Designing an antibody against a DUF2508 family protein

The target is a DUF2508 family protein from Bacillaceae, or possibly one domain of it. Its site is largely helical, with adjoining loops, and is rich in lysine, arginine and glutamate. The binder is an antibody Fv, made of a heavy-chain and a light-chain variable domain.

Target sequence: MEKSDLGFLKRQVRSIKMSRRKKEKVNEKIDEMMNAVEQSSMDNGKIMEQFQQILTIIKSEKKVPRYTTEKSSQHKWALSRIKRLYRQQKSNMG

Starting design: VH: DVKLQESGGGLVQPGGSLKLSCAASGFTFSNFDMSWVRQTPEKRLEWVAYIFASGRTTYYPDTVKGRFTISRDNAKNTLYLQMNSLKEDTAMYYCARDLYGDTEDDPGAVWGAGTTVTVSS VL: DIQMTQSPSSLSASLGGKVTITCKASQDIYDYLAWYQHKPGKGPRLLIHYADTLQPGIPSRFSGSGSGRDYSFSISNLEPEDIATYYCLQDWEDWTFGGGTKLEIK

A model of the two together, with the target as the first chain:
Amino acid sequence: MEKSDLGFLKRQVRSIKMSRRKKEKVNEKIDEMMNAVEQSSMDNGKIMEQFQQILTIIKSEKKVPRYTTEKSSQHKWALSRIKRLYRQQKSNMG
Amino acid sequence: DVKLQESGGGLVQPGGSLKLSCAASGFTFSNFDMSWVRQTPEKRLEWVAYIFASGRTTYYPDTVKGRFTISRDNAKNTLYLQMNSLKEDTAMYYCARDLYGDTEDDPGAVWGAGTTVTVSS
Amino acid sequence: DIQMTQSPSSLSASLGGKVTITCKASQDIYDYLAWYQHKPGKGPRLLIHYADTLQPGIPSRFSGSGSGRDYSFSISNLEPEDIATYYCLQDWEDWTFGGGTKLEIK
Repeated sequence: MEKSDLGFLKRQVRSIKMSRRKKEKVNEKIDEMMNAVEQSSMDNGKIMEQFQQILTIIKSEKKVPRYTTEKSSQHKWALSRIKRLYRQQKSNMG
Repeated sequence: DVKLQESGGGLVQPGGSLKLSCAASGFTFSNFDMSWVRQTPEKRLEWVAYIFASGRTTYYPDTVKGRFTISRDNAKNTLYLQMNSLKEDTAMYYCARDLYGDTEDDPGAVWGAGTTVTVSS
Repeated sequence: DIQMTQSPSSLSASLGGKVTITCKASQDIYDYLAWYQHKPGKGPRLLIHYADTLQPGIPSRFSGSGSGRDYSFSISNLEPEDIATYYCLQDWEDWTFGGGTKLEIK
């Protein structure tokens, strides 16, 4: 996991539809991961645990709008990119 | 036996300071975001501070920003509210565990019974 | 700040009856709305979150509905223990509460 991957993750989170506090909680976790990567202070297993928690927060939205609005499309695209990044990083561990 | 117990309320002069405490028990305190909410004499509820489980991220409304400081000691299972430059702050102050924590489930919000702060001229 | 307009400010109803309380937000809050019960001498009690999700241990005679800016809360089959003040809370942004509804039962 590189710092640039985490920057990309943070940009995708901007398009996820969730409350301000959930979004800021996710950003706090990303910032922790960025600091840990820069300082080599957290192993890849723990970094991926934090990433899984981020996915859990995002997926806890039970009522994603069903309308085909621009906001709904941006949410789905960002979530798809976040999931792809997760799978790529998990594959790189193994 | 989830329990939140506020303390430290009392009578204070305008411009004075007071520090509230909230003792938590019956749950893993360090997994939960916490807040302070007050009920004014007019019976309105007003949020006054919010802190993440980590203790690193805090939020305040403009009415108290710069005067109030929320903090937590996860080793002591205790939440704090430092209140400075008190003015129109008379209220019952509640300690609250938010719905959302760092765990997989949302076990529900919990509030204490409150502690009274009176700012008298 | 998101303003929450709660109606009515007070209510009187008969045992076994039904009441409905409404909250209107000044903007969309995307179902990030909770309903609280507050009794004197106690802390507020969460009844419903995310507009319609009943908290564990809360009787099914409490219900919530709505979307966008407009939300409703109902209590059916009113019981004496339902005497309380009820508040809505929006959790889309910084918390703001409705003005409250004081429920009395005749």

Residues are numbered sequentially along each chain, not by an antibody convention. At the start, the heavy chain faces the target from Arg21 to Glu32, while the light chain covers Lys17 to Arg21 and Glu61 to Lys63. All structures and binding effects here come from calculation, not experiment. Each round makes one change to the working design, the best so far, and is judged against it.

Round 1. Problem: What happens when heavy-chain aspartate 102, in CDR-H3, is changed to leucine? Solution: The change is predicted to be harmful and is dropped. Asp102 forms salt bridges with the target's Lys25 and Lys29, whereas the leucine variant has no reliable modelled pose. A hydrocarbon side chain cannot pair with these positive charges, which probably explains the loss.

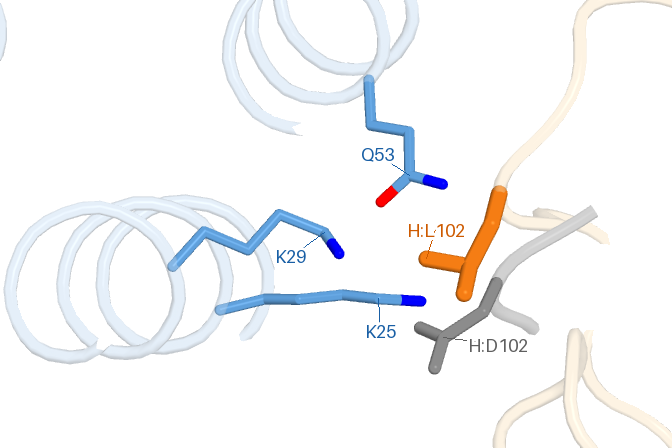
Heavy-chain aspartate 102 (gray) to leucine (orange), with the target's Lys25, Lys29 and Gln53 in blue. Only one of the repeated predictions is pictured each time, with dashes for its possible hydrogen bonds; some don't hold up in repeat predictions, and the text doesn't count them.

Round 2. Problem: How does light-chain tyrosine 32 to aspartate, in CDR-L1, fare? Solution: The calculation disfavors it, so the tyrosine stays. Tyr32 rests against the target's Ser19 and hydrogen-bonds to that residue's backbone and to Glu61. The variant cannot be placed with confidence. One possible cause is repulsion between the new carboxylate and Glu61.

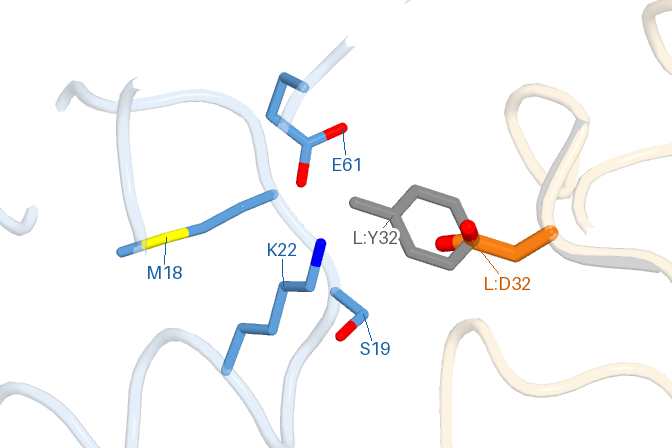
Light-chain tyrosine 32 to aspartate, laid onto the earlier pose, with the target's Met18, Ser19, Lys22 and Glu61.

Round 3. Problem: What is the effect of heavy-chain tyrosine 100 to glutamate, in CDR-H3? Solution: It is predicted to be harmless but no better, and is not kept. Packing against the target's Lys22 gives way to a salt bridge with it. Light-chain Tyr50 also gains a hydrogen bond to Lys22, while heavy-chain Arg56 stops packing on the target's Glu32. Lysine offers both a hydrocarbon stem and a charged tip, so either partner may suit it.

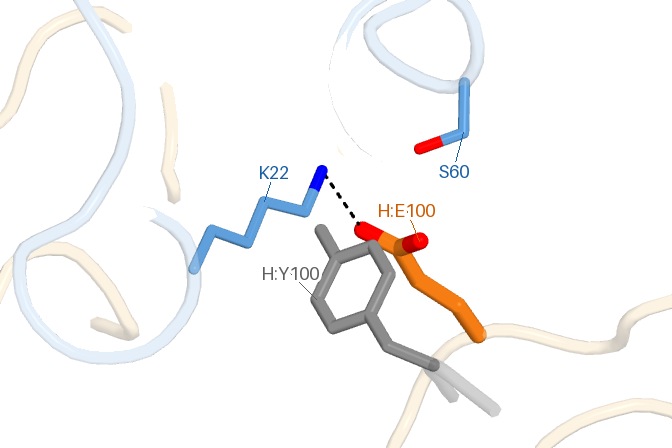
Heavy-chain tyrosine 100 to glutamate, with the old binder laid onto the new pose, beside the target's Lys22 and Ser60.

Round 4. Problem: What follows from changing light-chain tyrosine 32 to leucine? Solution: This change is disfavored by the calculation and set aside. No dependable pose emerges to compare with the tyrosine's contacts to the target's Ser19 and Glu61. Leucine is uncharged, so repulsion cannot be the cause. Its branched, greasy side chain may fit this polar spot poorly.

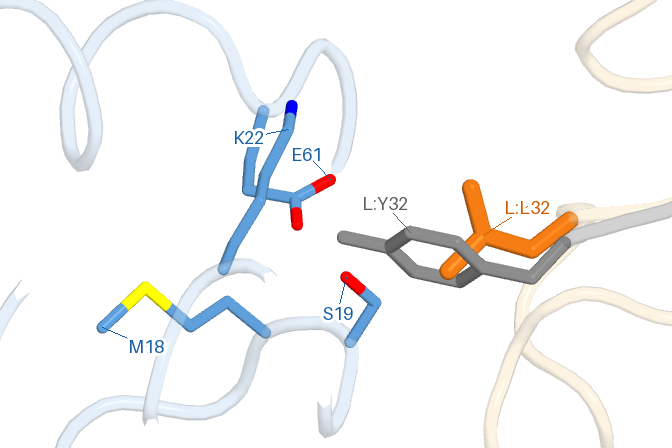
Light-chain tyrosine 32 to leucine, with the target's Met18, Ser19, Lys22 and Glu61.

Round 5. Problem: How does heavy-chain threonine 57 to asparagine, in CDR-H2, compare? Solution: The prediction is that it is harmful, and Thr57 remains. The threonine hydrogen-bonds to the target's Glu28, while the variant's placement is uncertain. Asparagine can donate hydrogen bonds too, so the reach and shape of the side chain probably matter as well as its polarity.

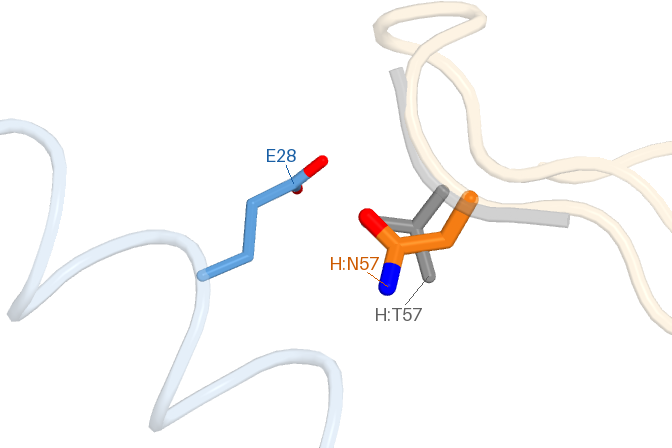
Heavy-chain threonine 57 to asparagine, beside the target's Glu28.

Round 6. Problem: What does light-chain aspartate 31 to glutamate, in CDR-L1, do? Solution: The calculation finds it about neutral, and the working design stands. Asp31 packs against the target's Lys63 and forms a salt bridge with it, but the longer glutamate makes no lasting contact. That pairing seems dispensable, perhaps because light-chain Asp52 also pairs with Lys63.

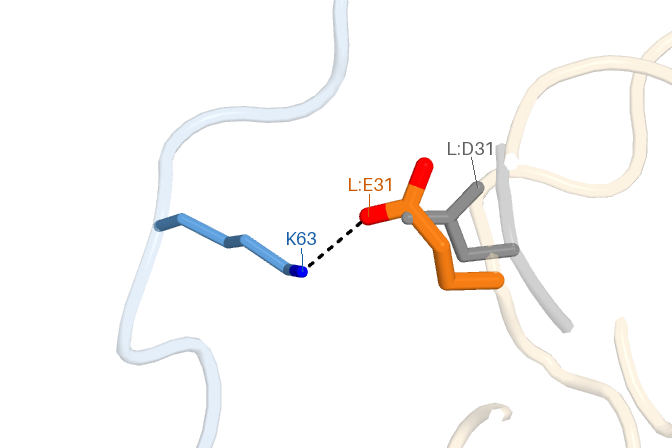
Light-chain aspartate 31 to glutamate, beside the target's Lys63.

Round 7. Problem: What comes of heavy-chain aspartate 102 to threonine? Solution: It is predicted to be harmful and is discarded. Threonine is small and polar, yet it cannot reproduce the salt bridges to the target's Lys25 and Lys29, and no trustworthy pose results. Together with the leucine variant, this suggests that the negative charge is what counts.

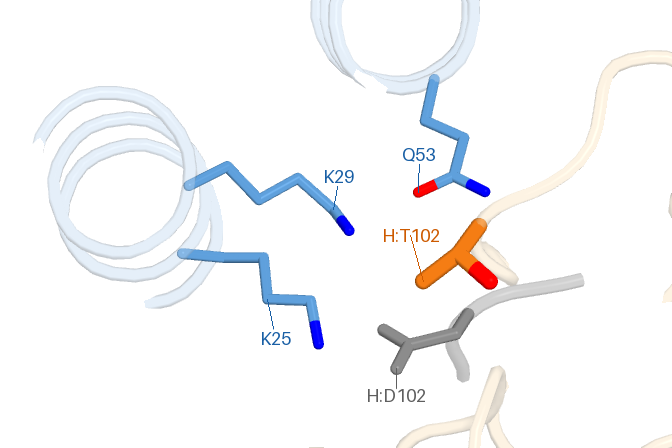
Heavy-chain aspartate 102 to threonine, with the target's Lys25, Lys29 and Gln53.

Round 8. Problem: How is heavy-chain threonine 57 to arginine judged? Solution: The calculation disfavors the change, which goes no further. Arginine could in principle replace the hydrogen bond to the target's Glu28 with a salt bridge, but the variant has no reliable pose. Its side chain may be too long for a partner that threonine already reaches.

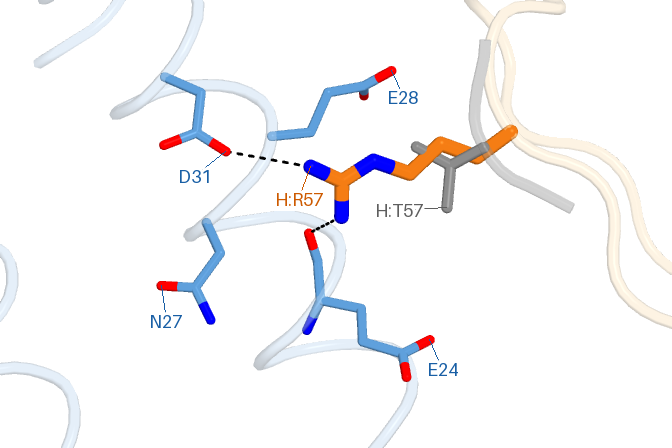
Heavy-chain threonine 57 to arginine, with the target's Glu24, Asn27, Glu28 and Asp31.

Round 9. Problem: What happens with heavy-chain alanine 53 to serine, in CDR-H2? Solution: The change is predicted to be helpful and enters the working design. Alanine only grazes the target's Lys25, whereas serine hydrogen-bonds to it. Light-chain Tyr32 also gains packing against the target's Glu61. The likely benefit is a hydroxyl that accepts a bond from lysine while adding very little bulk.

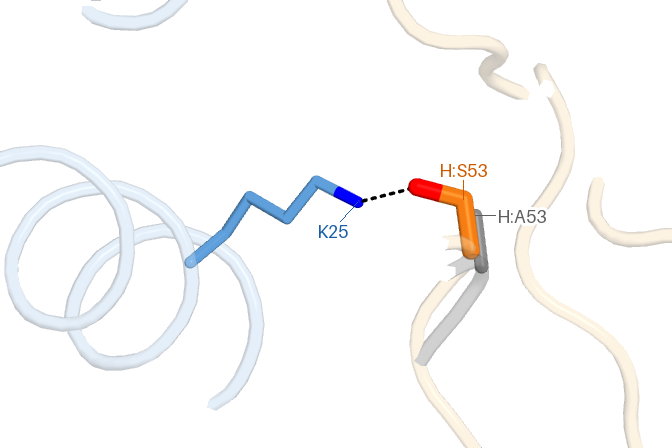
Heavy-chain alanine 53 to serine, beside the target's Lys25.

Round 10. Problem: How does light-chain tryptophan 95 to proline, in CDR-L3, turn out? Solution: It is favored by the calculation and carried forward. Trp95 lies against the target's Arg21, while proline has no persistent contact. Heavy-chain Tyr100 also loses its packing on the target's Lys22, and heavy-chain Asp102 its salt bridge to Lys25. These losses do not explain the gain. Proline restricts the backbone and may steady the loop in a useful shape.

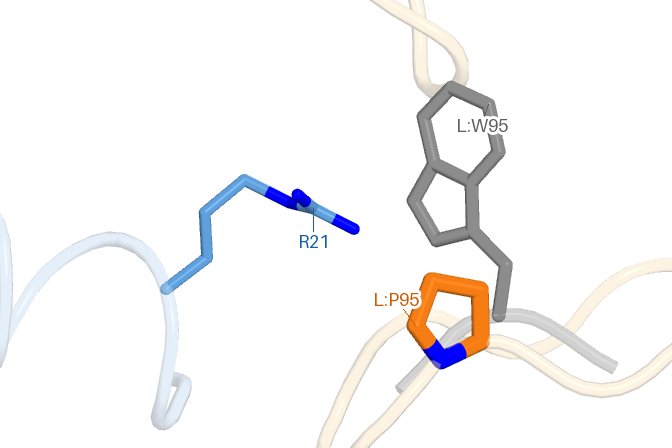
Light-chain tryptophan 95 to proline, beside the target's Arg21.

Round 11. Problem: What is the result of light-chain aspartate 91 to serine, in CDR-L3? Solution: Predicted to be harmless, it brings no advantage and is not adopted. The salt bridge to the target's Arg21 disappears, and serine merely brushes the target's Ser19. However, heavy-chain Asp33 now pairs with Arg21, and heavy-chain Tyr100 packs against it. These new partners plausibly make up the difference.

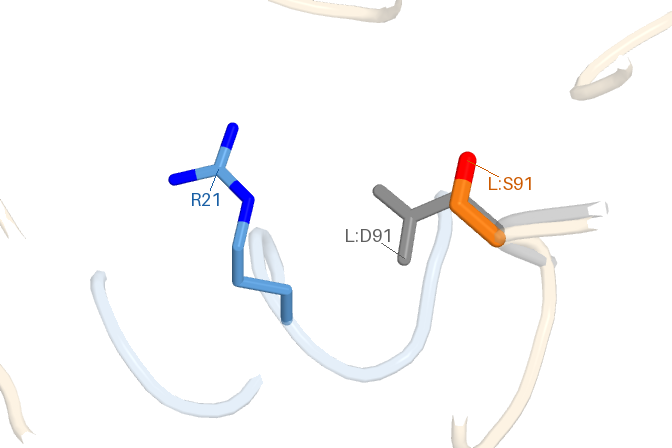
Light-chain aspartate 91 to serine, beside the target's Arg21.

Round 12. Problem: How does light-chain aspartate 94 to glutamate, in CDR-L3, fare? Solution: The calculation is indifferent, so Asp94 stays. Both acids form a salt bridge with the target's Arg20. The long, flexible arginine can presumably adjust to the extra methylene group.

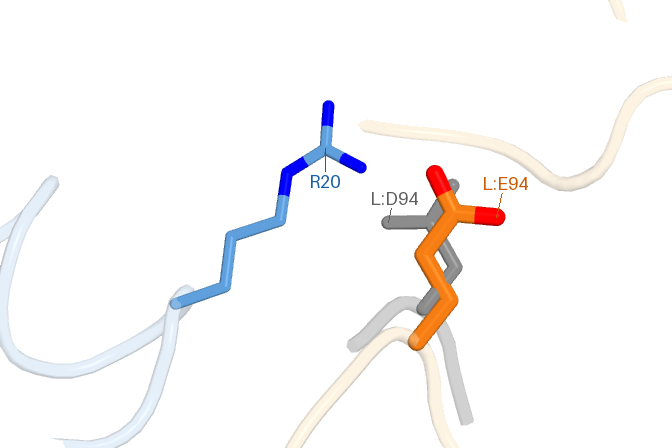
Light-chain aspartate 94 to glutamate, beside the target's Arg20.

Round 13. Problem: What follows from light-chain tyrosine 32 to alanine? Solution: The calculation favors it, and Ala32 joins the working design. By now Tyr32 packs on the target's Ser19 and Glu61 and hydrogen-bonds to Lys22 and Glu61. Alanine holds none of these contacts, so they do not account for the result. A small neutral residue may let the surfaces settle together without aspartate's charge or leucine's bulk, although those variants were tried in an earlier design.

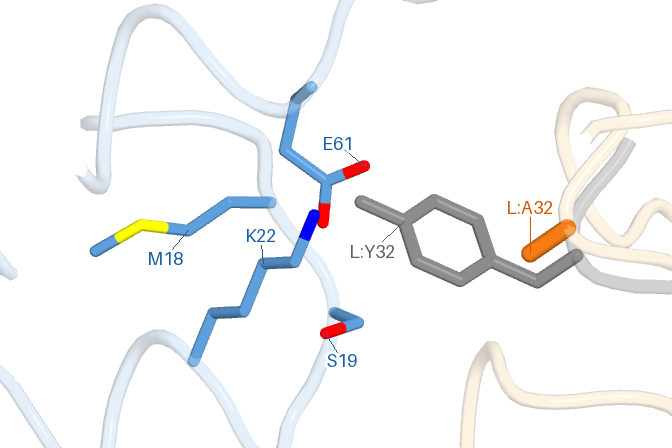
Light-chain tyrosine 32 to alanine, with the target's Met18, Ser19, Lys22 and Glu61.

Round 14. Problem: What does light-chain tyrosine 30 to valine, in CDR-L1, do? Solution: This change is predicted to be harmful and is left out. Tyr30 packs against the target's Lys17 and Tyr67, whereas valine meets Pro65 instead. Light-chain Tyr50 also loses its packing on the target's Lys63. The broad ring probably spans the two target segments in a way that the short valine cannot.

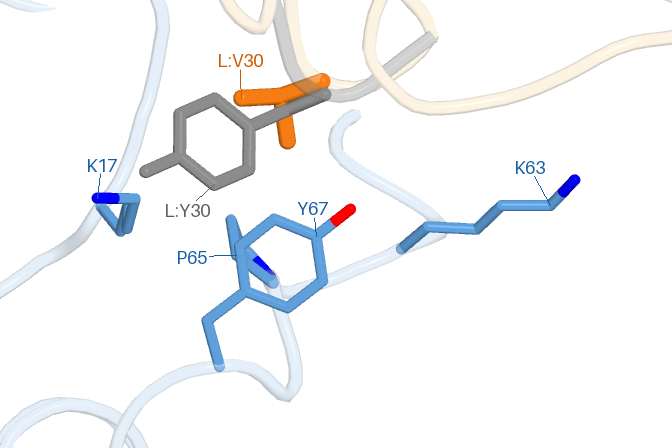
Light-chain tyrosine 30 to valine, with the target's Lys17, Lys63, Pro65 and Tyr67.

Round 15. Problem: What is the effect of heavy-chain aspartate 33 to glutamate, in CDR-H1? Solution: The calculation strongly disfavors it, and Asp33 is retained. The aspartate forms a salt bridge with the target's Lys25, while the variant yields no convincing pose. Since the charge is unchanged, the added length is the likely trouble, perhaps crowding the interface or misplacing the carboxylate.

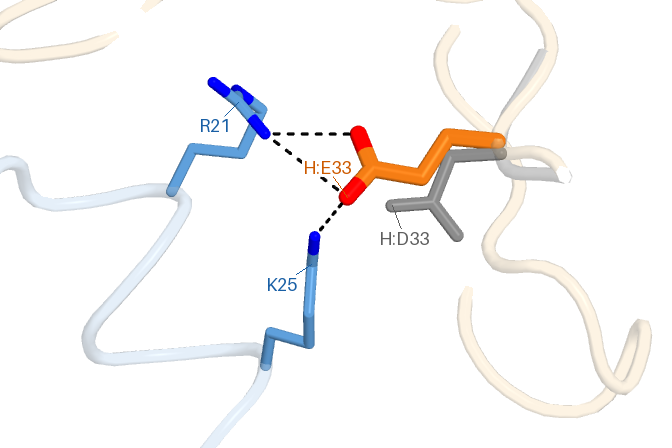
Heavy-chain aspartate 33 to glutamate, with the target's Arg21 and Lys25.

Round 16. Problem: How does heavy-chain threonine 57 to lysine compare? Solution: It is predicted to be very harmful and is dropped. Thr57 hydrogen-bonds to the target's Glu28 through both backbone and side chain, but lysine only skims Glu24 and Glu28. Light-chain Tyr50 also stops packing on the target's Lys63. Read alongside asparagine and arginine, this suggests that threonine's compact geometry is worth more here than a complementary charge.

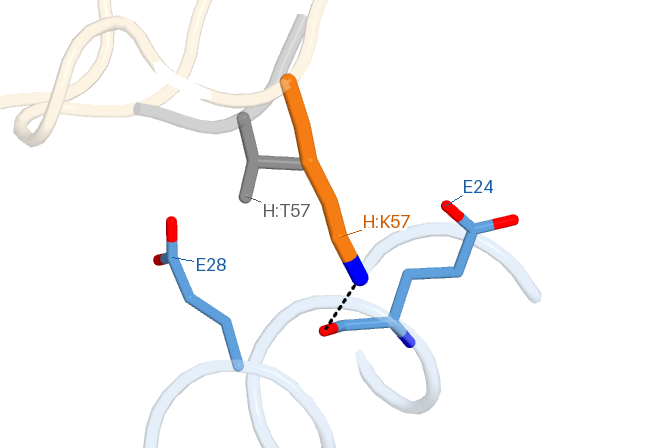
Heavy-chain threonine 57 to lysine, with the target's Glu24 and Glu28.

Round 17. Problem: What happens when heavy-chain aspartate 105, in CDR-H3, is changed to proline? Solution: The change is predicted to be helpful and is kept. Neither residue makes a lasting contact with the target, but nearby heavy-chain Asp102 gains a salt bridge to the target's Lys22. The effect appears indirect, with proline perhaps shaping the loop so that Asp102 is better presented.

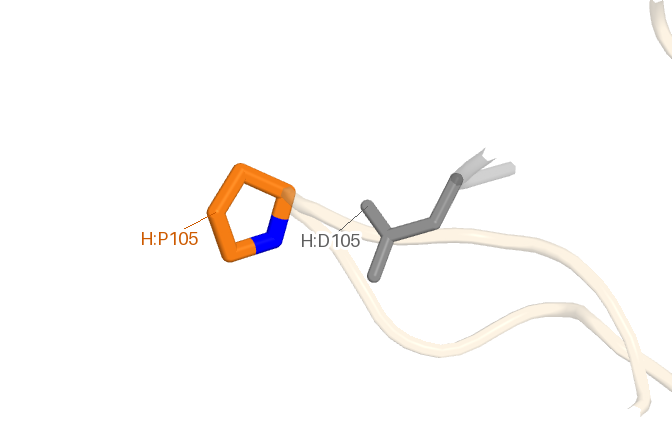
Heavy-chain aspartate 105 to proline, with the old binder laid onto the new pose and no target residue close enough to be drawn.

The best design overall combines heavy-chain alanine 53 to serine and aspartate 105 to proline with light-chain tyrosine 32 to alanine and tryptophan 95 to proline. The calculation favors it over the start by a wide margin and models its interface with confidence.

Final design: VH: DVKLQESGGGLVQPGGSLKLSCAASGFTFSNFDMSWVRQTPEKRLEWVAYIFSSGRTTYYPDTVKGRFTISRDNAKNTLYLQMNSLKEDTAMYYCARDLYGDTEPDPGAVWGAGTTVTVSS VL: DIQMTQSPSSLSASLGGKVTITCKASQDIYDALAWYQHKPGKGPRLLIHYADTLQPGIPSRFSGSGSGRDYSFSISNLEPEDIATYYCLQDWEDPTFGGGTKLEIK

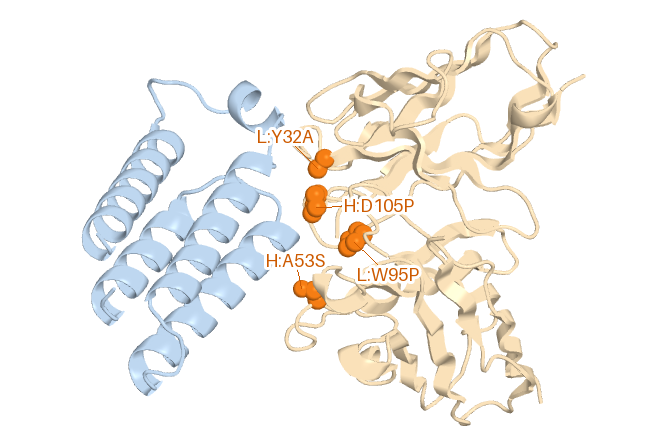
The whole final complex, with the target in pale blue, the binder in pale orange and the side chains that differ from the start as orange spheres.

For this target, the predictions favor acids facing the basic residues. In the final model, heavy-chain Asp33 pairs with the target's Lys25, and heavy-chain Asp102 with Arg21 and Lys22. Light-chain Asp94, Asp91, Asp52 and Asp31 meet the target's Arg20, Arg21, Lys63 and Arg66, respectively. Light-chain positions 31 and 94 tolerate glutamate, and 91 tolerates serine. On the target's acidic side, Glu28 takes hydrogen bonds from heavy-chain Ser54 and Thr57, while Glu32 pairs with heavy-chain Arg56.

Aromatic rings supply much of the modelled packing. Light-chain Tyr30 lies against the target's Lys17 and Tyr67, and heavy-chain Tyr50 and Phe52 cover its Arg21, Glu24 and Lys25. Though untested, light-chain Tyr50 rests on the target's Lys62 and Lys63, and light-chain Trp92 on Lys17 to Ser19 and Val64. The predictions also favor alanine at light-chain 32, prolines at light-chain 95 and heavy-chain 105, and serine at heavy-chain 53, although that serine's bond to Lys25 is not among the final contacts.

The calculations advise against lengthening heavy-chain Asp33, neutralizing heavy-chain Asp102, replacing heavy-chain Thr57 with a longer side chain, trading light-chain Tyr30 for valine, or placing aspartate or leucine at light-chain 32.